Fitting a 65-residue minibinder to a SMODS and SLOG-associating 2TM effector domain-containing protein

The target is the SMODS and SLOG-associating 2TM effector domain-containing protein from Yoonia rosea, possibly one domain of it.

Target sequence: MAALVWLLWPENLSVLSDPEPWFAFATACVFWIFTEFKTVEKSKATENDVRVARELLELHAGQFRFLLKETDLWQFISSEYYTNLGNFCDRWDREVLFFHDQQLNQQLEKLVKELSELHNKIAMNTVPVLLGGEFKTGFKQTRYVSEDEYDKLRAKSKEANSLASTAWQTLDEIVSKVRRTIPEATVKPL

Starting binder: MSLYEKLIIVKRRLERVTGADPDRKAQVMEFANNTIAMAAQPGKYSMRILRIHYARIKAAVDELS

This is the structural model for those sequences.
């Protein structure tokens, strides 16, 4: 502030011919322009990270809470939950879903890796079943299976539940960090 | 070639299979029919899941053939 006022308040016209004030003015302009450019870049990066953080908070409270924490994946649940899981991972793979914040992005990458492993476990070991007019997926079977087949399916569902718990823990950690470092994400946009 | 068209082709191959375990053929047929029905609803189901299902159906049909 004081340096800017000094530059804008020349004592007389001889200041205009003196190169020292012009160097100070030019230096201040360069720093101001550089600072303004950095502020705009930071604002855009922050805006993206707020948007991603809000999505993760919503998933943590809703669909991923149900899928990862509250559900025994043995049971039939709407195939839409697995579609949403796959779409989330695809957005990371397409570089549409990311944090500019490096530490948050490393945690997001870890989350996506864990969700992809879960998704692949489910997709490789289950088939869609039409129940009540809706496609559902689960390790449970609608037909009789032998005790040996049941035990194998039960073991695979336990592996899937373990993968889900691991992913939930990672998501919970991200959400905790978001609440501390991006508090504006906890407030709904207008 | 769309994934839907690929699923239709592999289902036609399955229909022509003879001498396979009828219970296994029926299971793969149900899997194929349900996957086709999901693929027929564009945008509703993830292509990631449907591509994996196609690969599994194709492998099962290849085994039965």

The structures and the effects on binding described here all come from computer prediction; none has been measured in a laboratory.

The first trial takes the starting design as its template and changes Q to W at position 27, on the binder's second helix. Q27 only grazes the target's R143. The predicted effect is close to zero, and the template stays as it is. W27 now rests against V127, a loop residue of the target, and the binder's N34 picks up contact with P128. A large aromatic side chain finds a surface here, but the extra contact brings no clear predicted benefit.

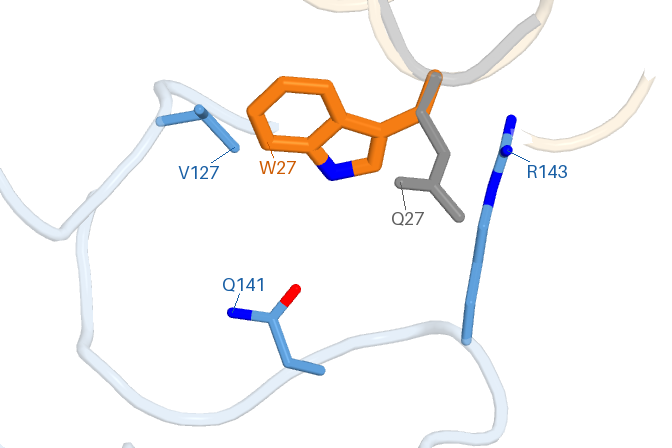
Close-up of Q27W with target residues V127, Q141 and R143; the old side chain is gray, the new one orange and the target's residues blue. These views use one predicted model apiece and draw its polar contacts as dashes; the description keeps to bonds found in a majority of the models.

The next trial makes two edits to the same template: F to Y at position 31, on helix 2, and Y to R at position 45, in the loop before helix 3. F31 lies against V127 and P128 of the target, while Y45 touches S79 and F135. The pair is predicted to bind worse. Y31 keeps both of its predecessor's contacts, but R45 holds nothing on the target, and neighboring S46 loses its backbone hydrogen bond to T83. The loss may come from giving up an aromatic contact in the loop, though the pair cannot show how much each edit contributes.

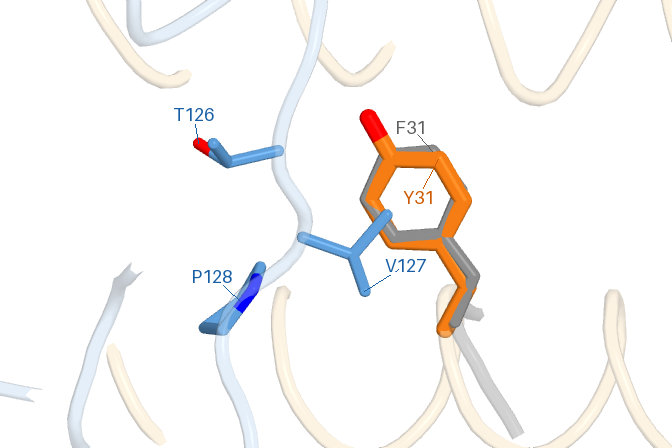
Close-up of F31Y with target residues T126, V127 and P128.

F31 is next edited alone, F to H, again on the starting design. The ring it replaces covers V127 and P128. This edit is expected to reduce affinity. H31 still meets V127 but no longer P128, and a new contact between the binder's I49 and the target's T83 does not make up for it. Histidine is smaller and more polar than phenylalanine, which probably suits this nonpolar patch less well.

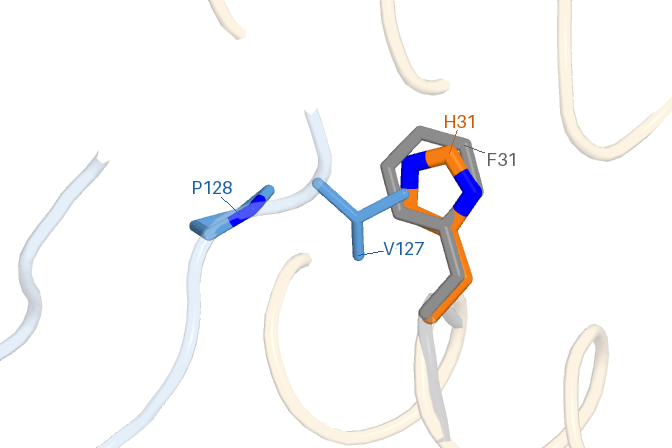
Close-up of F31H with target residues V127 and P128.

What if the side chain at 31 stays greasy but loses its ring? This trial changes F to L at position 31 in the same template, where F31 touches V127 and P128. Again there is a predicted loss. L31 reaches V127 only. Since leucine is fully nonpolar, hydrophobicity alone does not seem to be enough; the broad, flat aromatic face probably matters too.

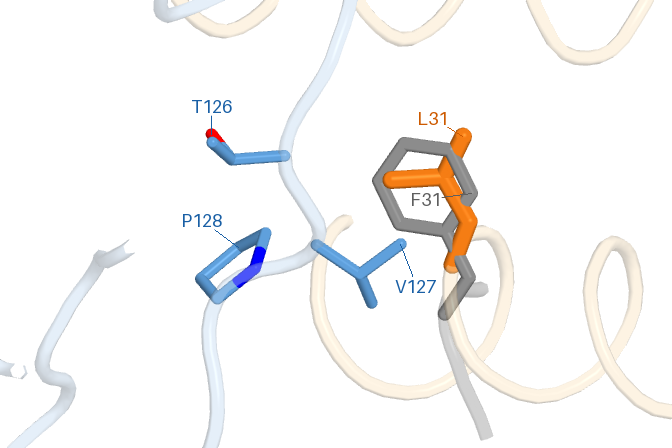
Close-up of F31L with target residues T126, V127 and P128.

Two helix 2 edits follow together: F to E at position 31 and A to T at position 37. F31 has the contacts already described, and A37 sits against F135, on a strand of the target. The predicted effect is strongly negative. The model no longer places the binder with any confidence, so new contacts cannot be read. A negative charge facing V127 and P128 is a plausible cause, but A37T was changed at the same time and may share the blame.

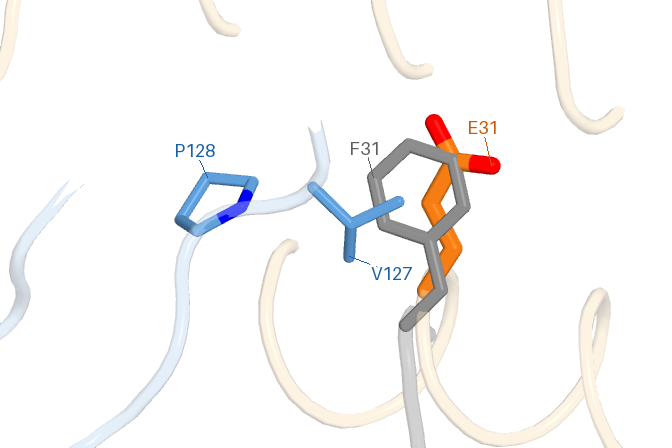
Close-up of F31E with target residues V127 and P128.

The template, still the starting design, now receives Q to E at position 27 and A to E at position 59. Q27 on helix 2 just brushes R143, and A59, on helix 3, touches nothing on the target. Together they give a predicted gain, and the design carrying both becomes the new template. E27 lies against K140, while E59 remains clear of the target. Elsewhere, the side chain of H53 gains a hydrogen bond to the backbone of A123. An acidic residue near the basic K140 and R143 makes sense on charge, but the trial does not separate the two edits.

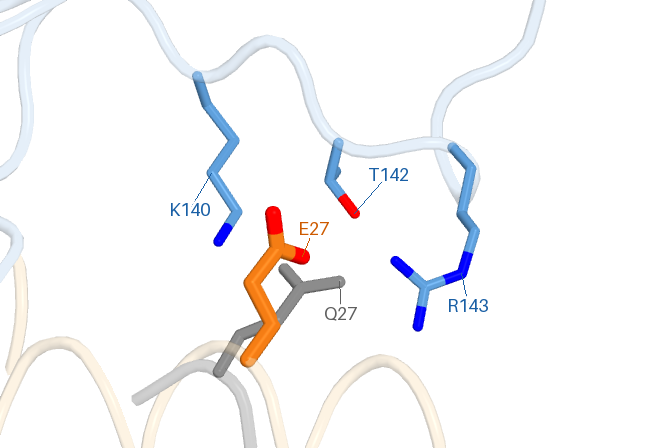
Close-up of Q27E with target residues K140, T142 and R143.

On this new template, H becomes W at position 53, in helix 3. H53 contacts A123 and P128 and hydrogen-bonds to the backbone of A123. The edit is predicted to bind better, so W53 is carried forward. It keeps those contacts and adds V127 and T137, with side-chain hydrogen bonds to the backbone of both A123 and T126. Around it, the binder's E30 forms a salt bridge with R143, and R48 reaches G86 and S116. The likely reason is size: a large aromatic side chain covers more of this mostly nonpolar surface.

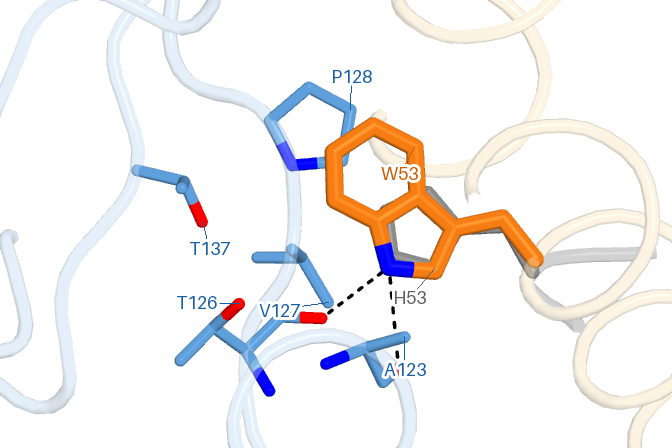
Close-up of H53W with target residues A123, T126, V127, P128 and T137.

The template now holds E27, W53 and E59. Two helix 2 edits are tried on it: D to W at position 23, where D23 has no lasting contact with the target, and A to G at position 37, where A37 touches F135. The predicted effect is about neutral, and neither edit is kept. W23 also finds nothing to hold, and G37 only skims F135. The salt bridge to R143 passes from E30 to E27. Going from alanine to glycine removes very little side chain, which may be why so little changes.

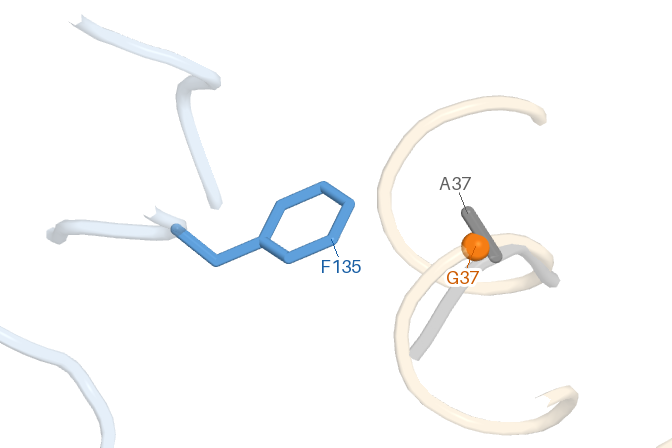
Close-up of A37G with target residue F135.

Here F becomes Q at position 31 and M becomes A at position 38, both on helix 2. F31 covers V127 and P128; M38 covers P128 and F135. This pair is predicted to bind far worse. Q31 and A38 each lose P128, and W53 lets go of T137. New contacts to F135 from the binder's Q41 and Y45 do not rescue the design. Both edits strip nonpolar surface from the same area, a likely cause, although their separate shares are unknown.

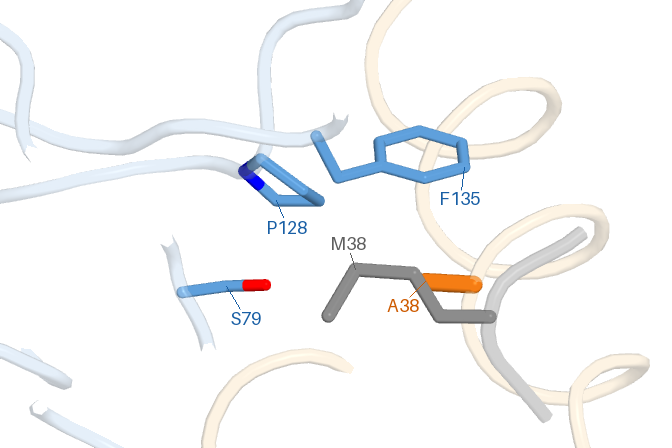
Close-up of M38A with target residues S79, P128 and F135.

Position 31 is tried once more as Y, this time alongside I to V at position 52, on helix 3. In the template F31 touches V127 and P128, and I52 touches A123 and M124, near the end of a target helix. The pair is expected to reduce affinity. Y31 keeps V127 but loses P128, while V52 holds both of its partners. R48 also gives up G86 and its hydrogen bond to S116. The added hydroxyl of tyrosine may sit poorly against a nonpolar patch, though the two edits are not separated here.

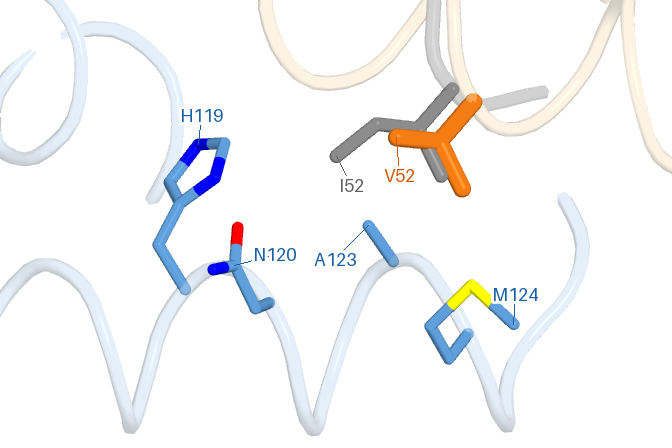
Close-up of I52V with target residues H119, N120, A123 and M124.

The next trial reverts E to Q at position 27 and changes R to H at position 56, on helix 3. E27 lightly touches R143. R56 does more: its side chain hydrogen-bonds to the backbone of A123, M124 and T126 and also lies against M124. A predicted loss follows. Q27 still meets R143, but H56 keeps only the contact with M124, and all three hydrogen bonds disappear. The shorter histidine probably cannot replace arginine's bonding, yet the lost charge at 27 could also contribute.

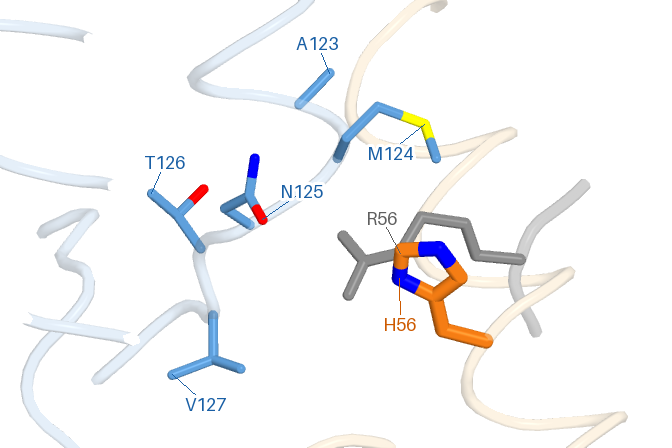
Close-up of R56H with target residues A123, M124, N125, T126 and V127.

M to E at position 38 is now paired with R to I at position 56. M38 touches P128 and F135, and R56 holds the three backbone hydrogen bonds just described. The predicted effect is strongly negative, and the model gives no trustworthy placement from which to read new contacts. One edit puts a charge where a nonpolar side chain sat; the other removes a side chain rich in hydrogen bonds. Either could be damaging, and the trial cannot say which dominates.

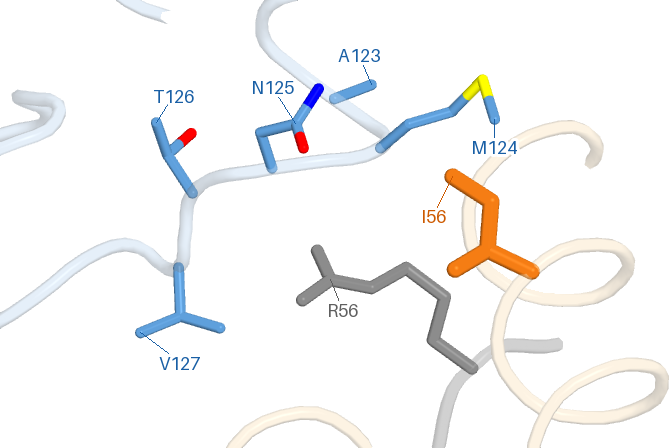
Close-up of R56I with target residues A123, M124, N125, T126 and V127.

Two neighbors on helix 3 change together: I to M at position 49 and I to V at position 52. I49 touches H119 and A123, and I52 touches A123 and M124. Predicted binding hardly moves, so the template stands. M49 adds Y82 and I122 to its partners, and V52 keeps both of its own. Against that, R48 loses G86 and S116, and the salt bridge to R143 moves from E30 to E27. All four side chains are nonpolar, which probably explains why the swap is tolerated.

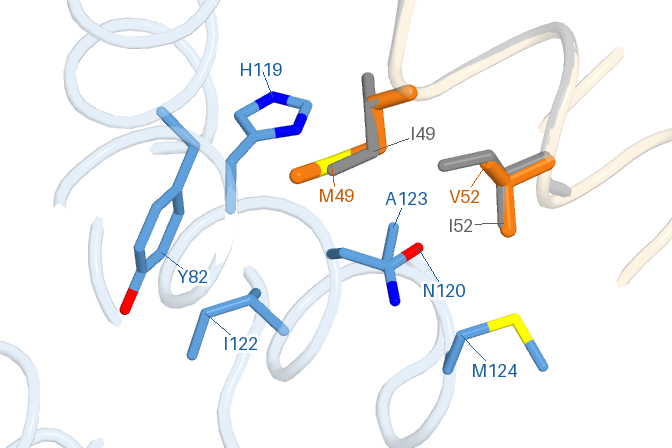
Close-up of I49M and I52V with target residues Y82, H119, N120, I122, A123 and M124.

D to E at position 23 is a small edit on helix 2, at a residue that has no lasting contact with the target. The model sees practically no difference in binding. E23 touches nothing either, although the salt bridge to R143 again shifts from E30 to E27. The charge is unchanged and the position lies off the interface, so a flat result is unsurprising.

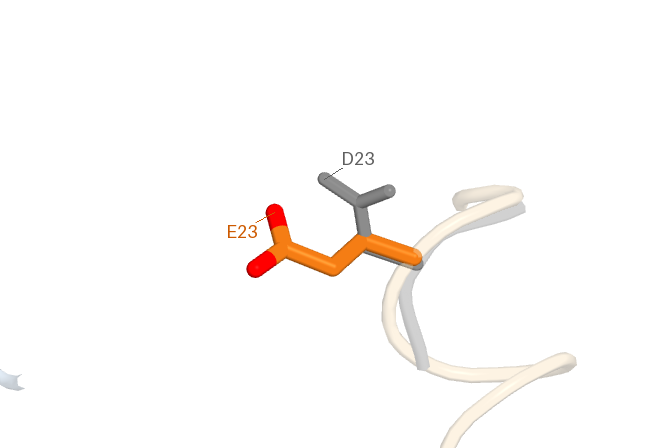
Close-up of D23E, with no target residue near enough to be drawn.

In this trial S becomes R at position 46, in the loop leading into helix 3. The backbone of S46 hydrogen-bonds to T83, and the residue also rests against T83. The edit is predicted to bind much worse. On its own R46 looks busy: it touches T83, G86 and H119, forms a salt bridge with D90 and hydrogen-bonds to H119. But the backbone bond to T83 is gone, and R48 loses its salt bridges with both D90 and D93. The new arginine probably competes with R48 for the same acidic patch.

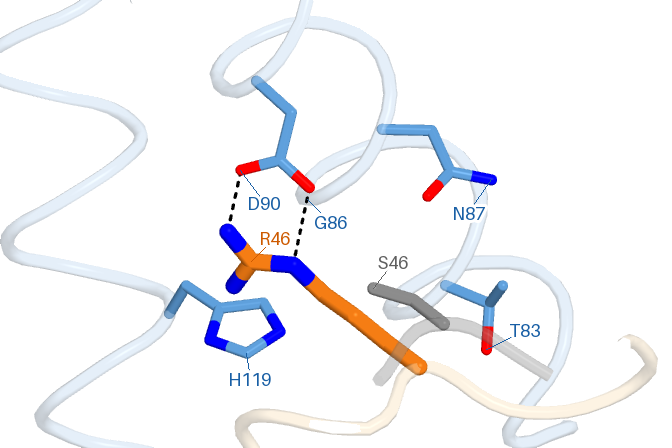
Close-up of S46R with target residues T83, G86, N87, D90 and H119.

The overall best is therefore the template that carries Q27E, H53W and A59E. It is predicted to bind far better than the starting design.

Best design: MSLYEKLIIVKRRLERVTGADPDRKAEVMEFANNTIAMAAQPGKYSMRILRIWYARIKEAVDELS

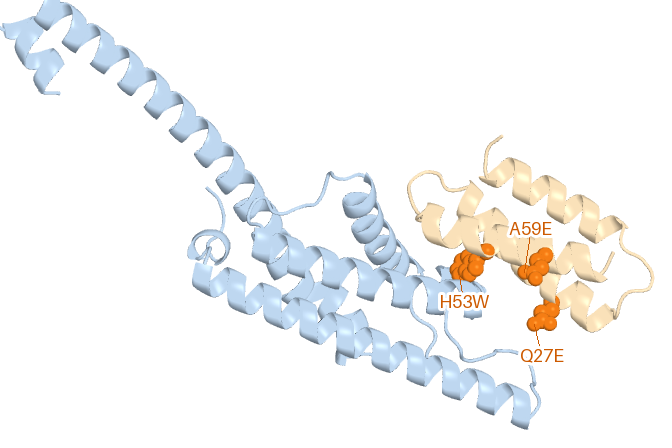
The whole complex, with the target in pale blue, the binder in pale orange and the side chains that differ from the start as orange spheres.

What does this target want from a binder? The predictions favor a nonpolar face on helix 2 set against V127, P128 and F135. Position 31 is the clearest case: phenylalanine is preferred, since histidine and leucine each lose predicted affinity alone, and every pair that replaces it, with tyrosine, glutamine or glutamate, also does worse. Methionine at 38 looks worth keeping, though alanine and glutamate were tried there only beside other edits. Position 37 should stay small; glycine appears tolerable, while threonine was seen only in a failing pair.

On helix 3, the predictions favor a large aromatic at 53, where tryptophan spans A123 to P128 and reaches T137. Positions 49 and 52 want nonpolar side chains and seem flexible about which. Arginine at 56 appears valuable for its hydrogen bonds to the target's backbone, although both replacements came with a second edit. Arginine at 48 answers the acidic D90 and D93, and a small serine at 46 leaves it room to do so; a second arginine there is best avoided.

Near K140 and R143, acidic residues at 27 and 30 suit the target's positive charge. The bridge to R143 can switch between them with little predicted change, and the benefit of E27 itself remains tied to A59E. Position 23 offers little to gain. Above all, avoid putting charged or polar groups against the V127 and P128 patch, and do not judge an edit by its own new contacts alone: S46R gains several while its neighbor loses more important ones.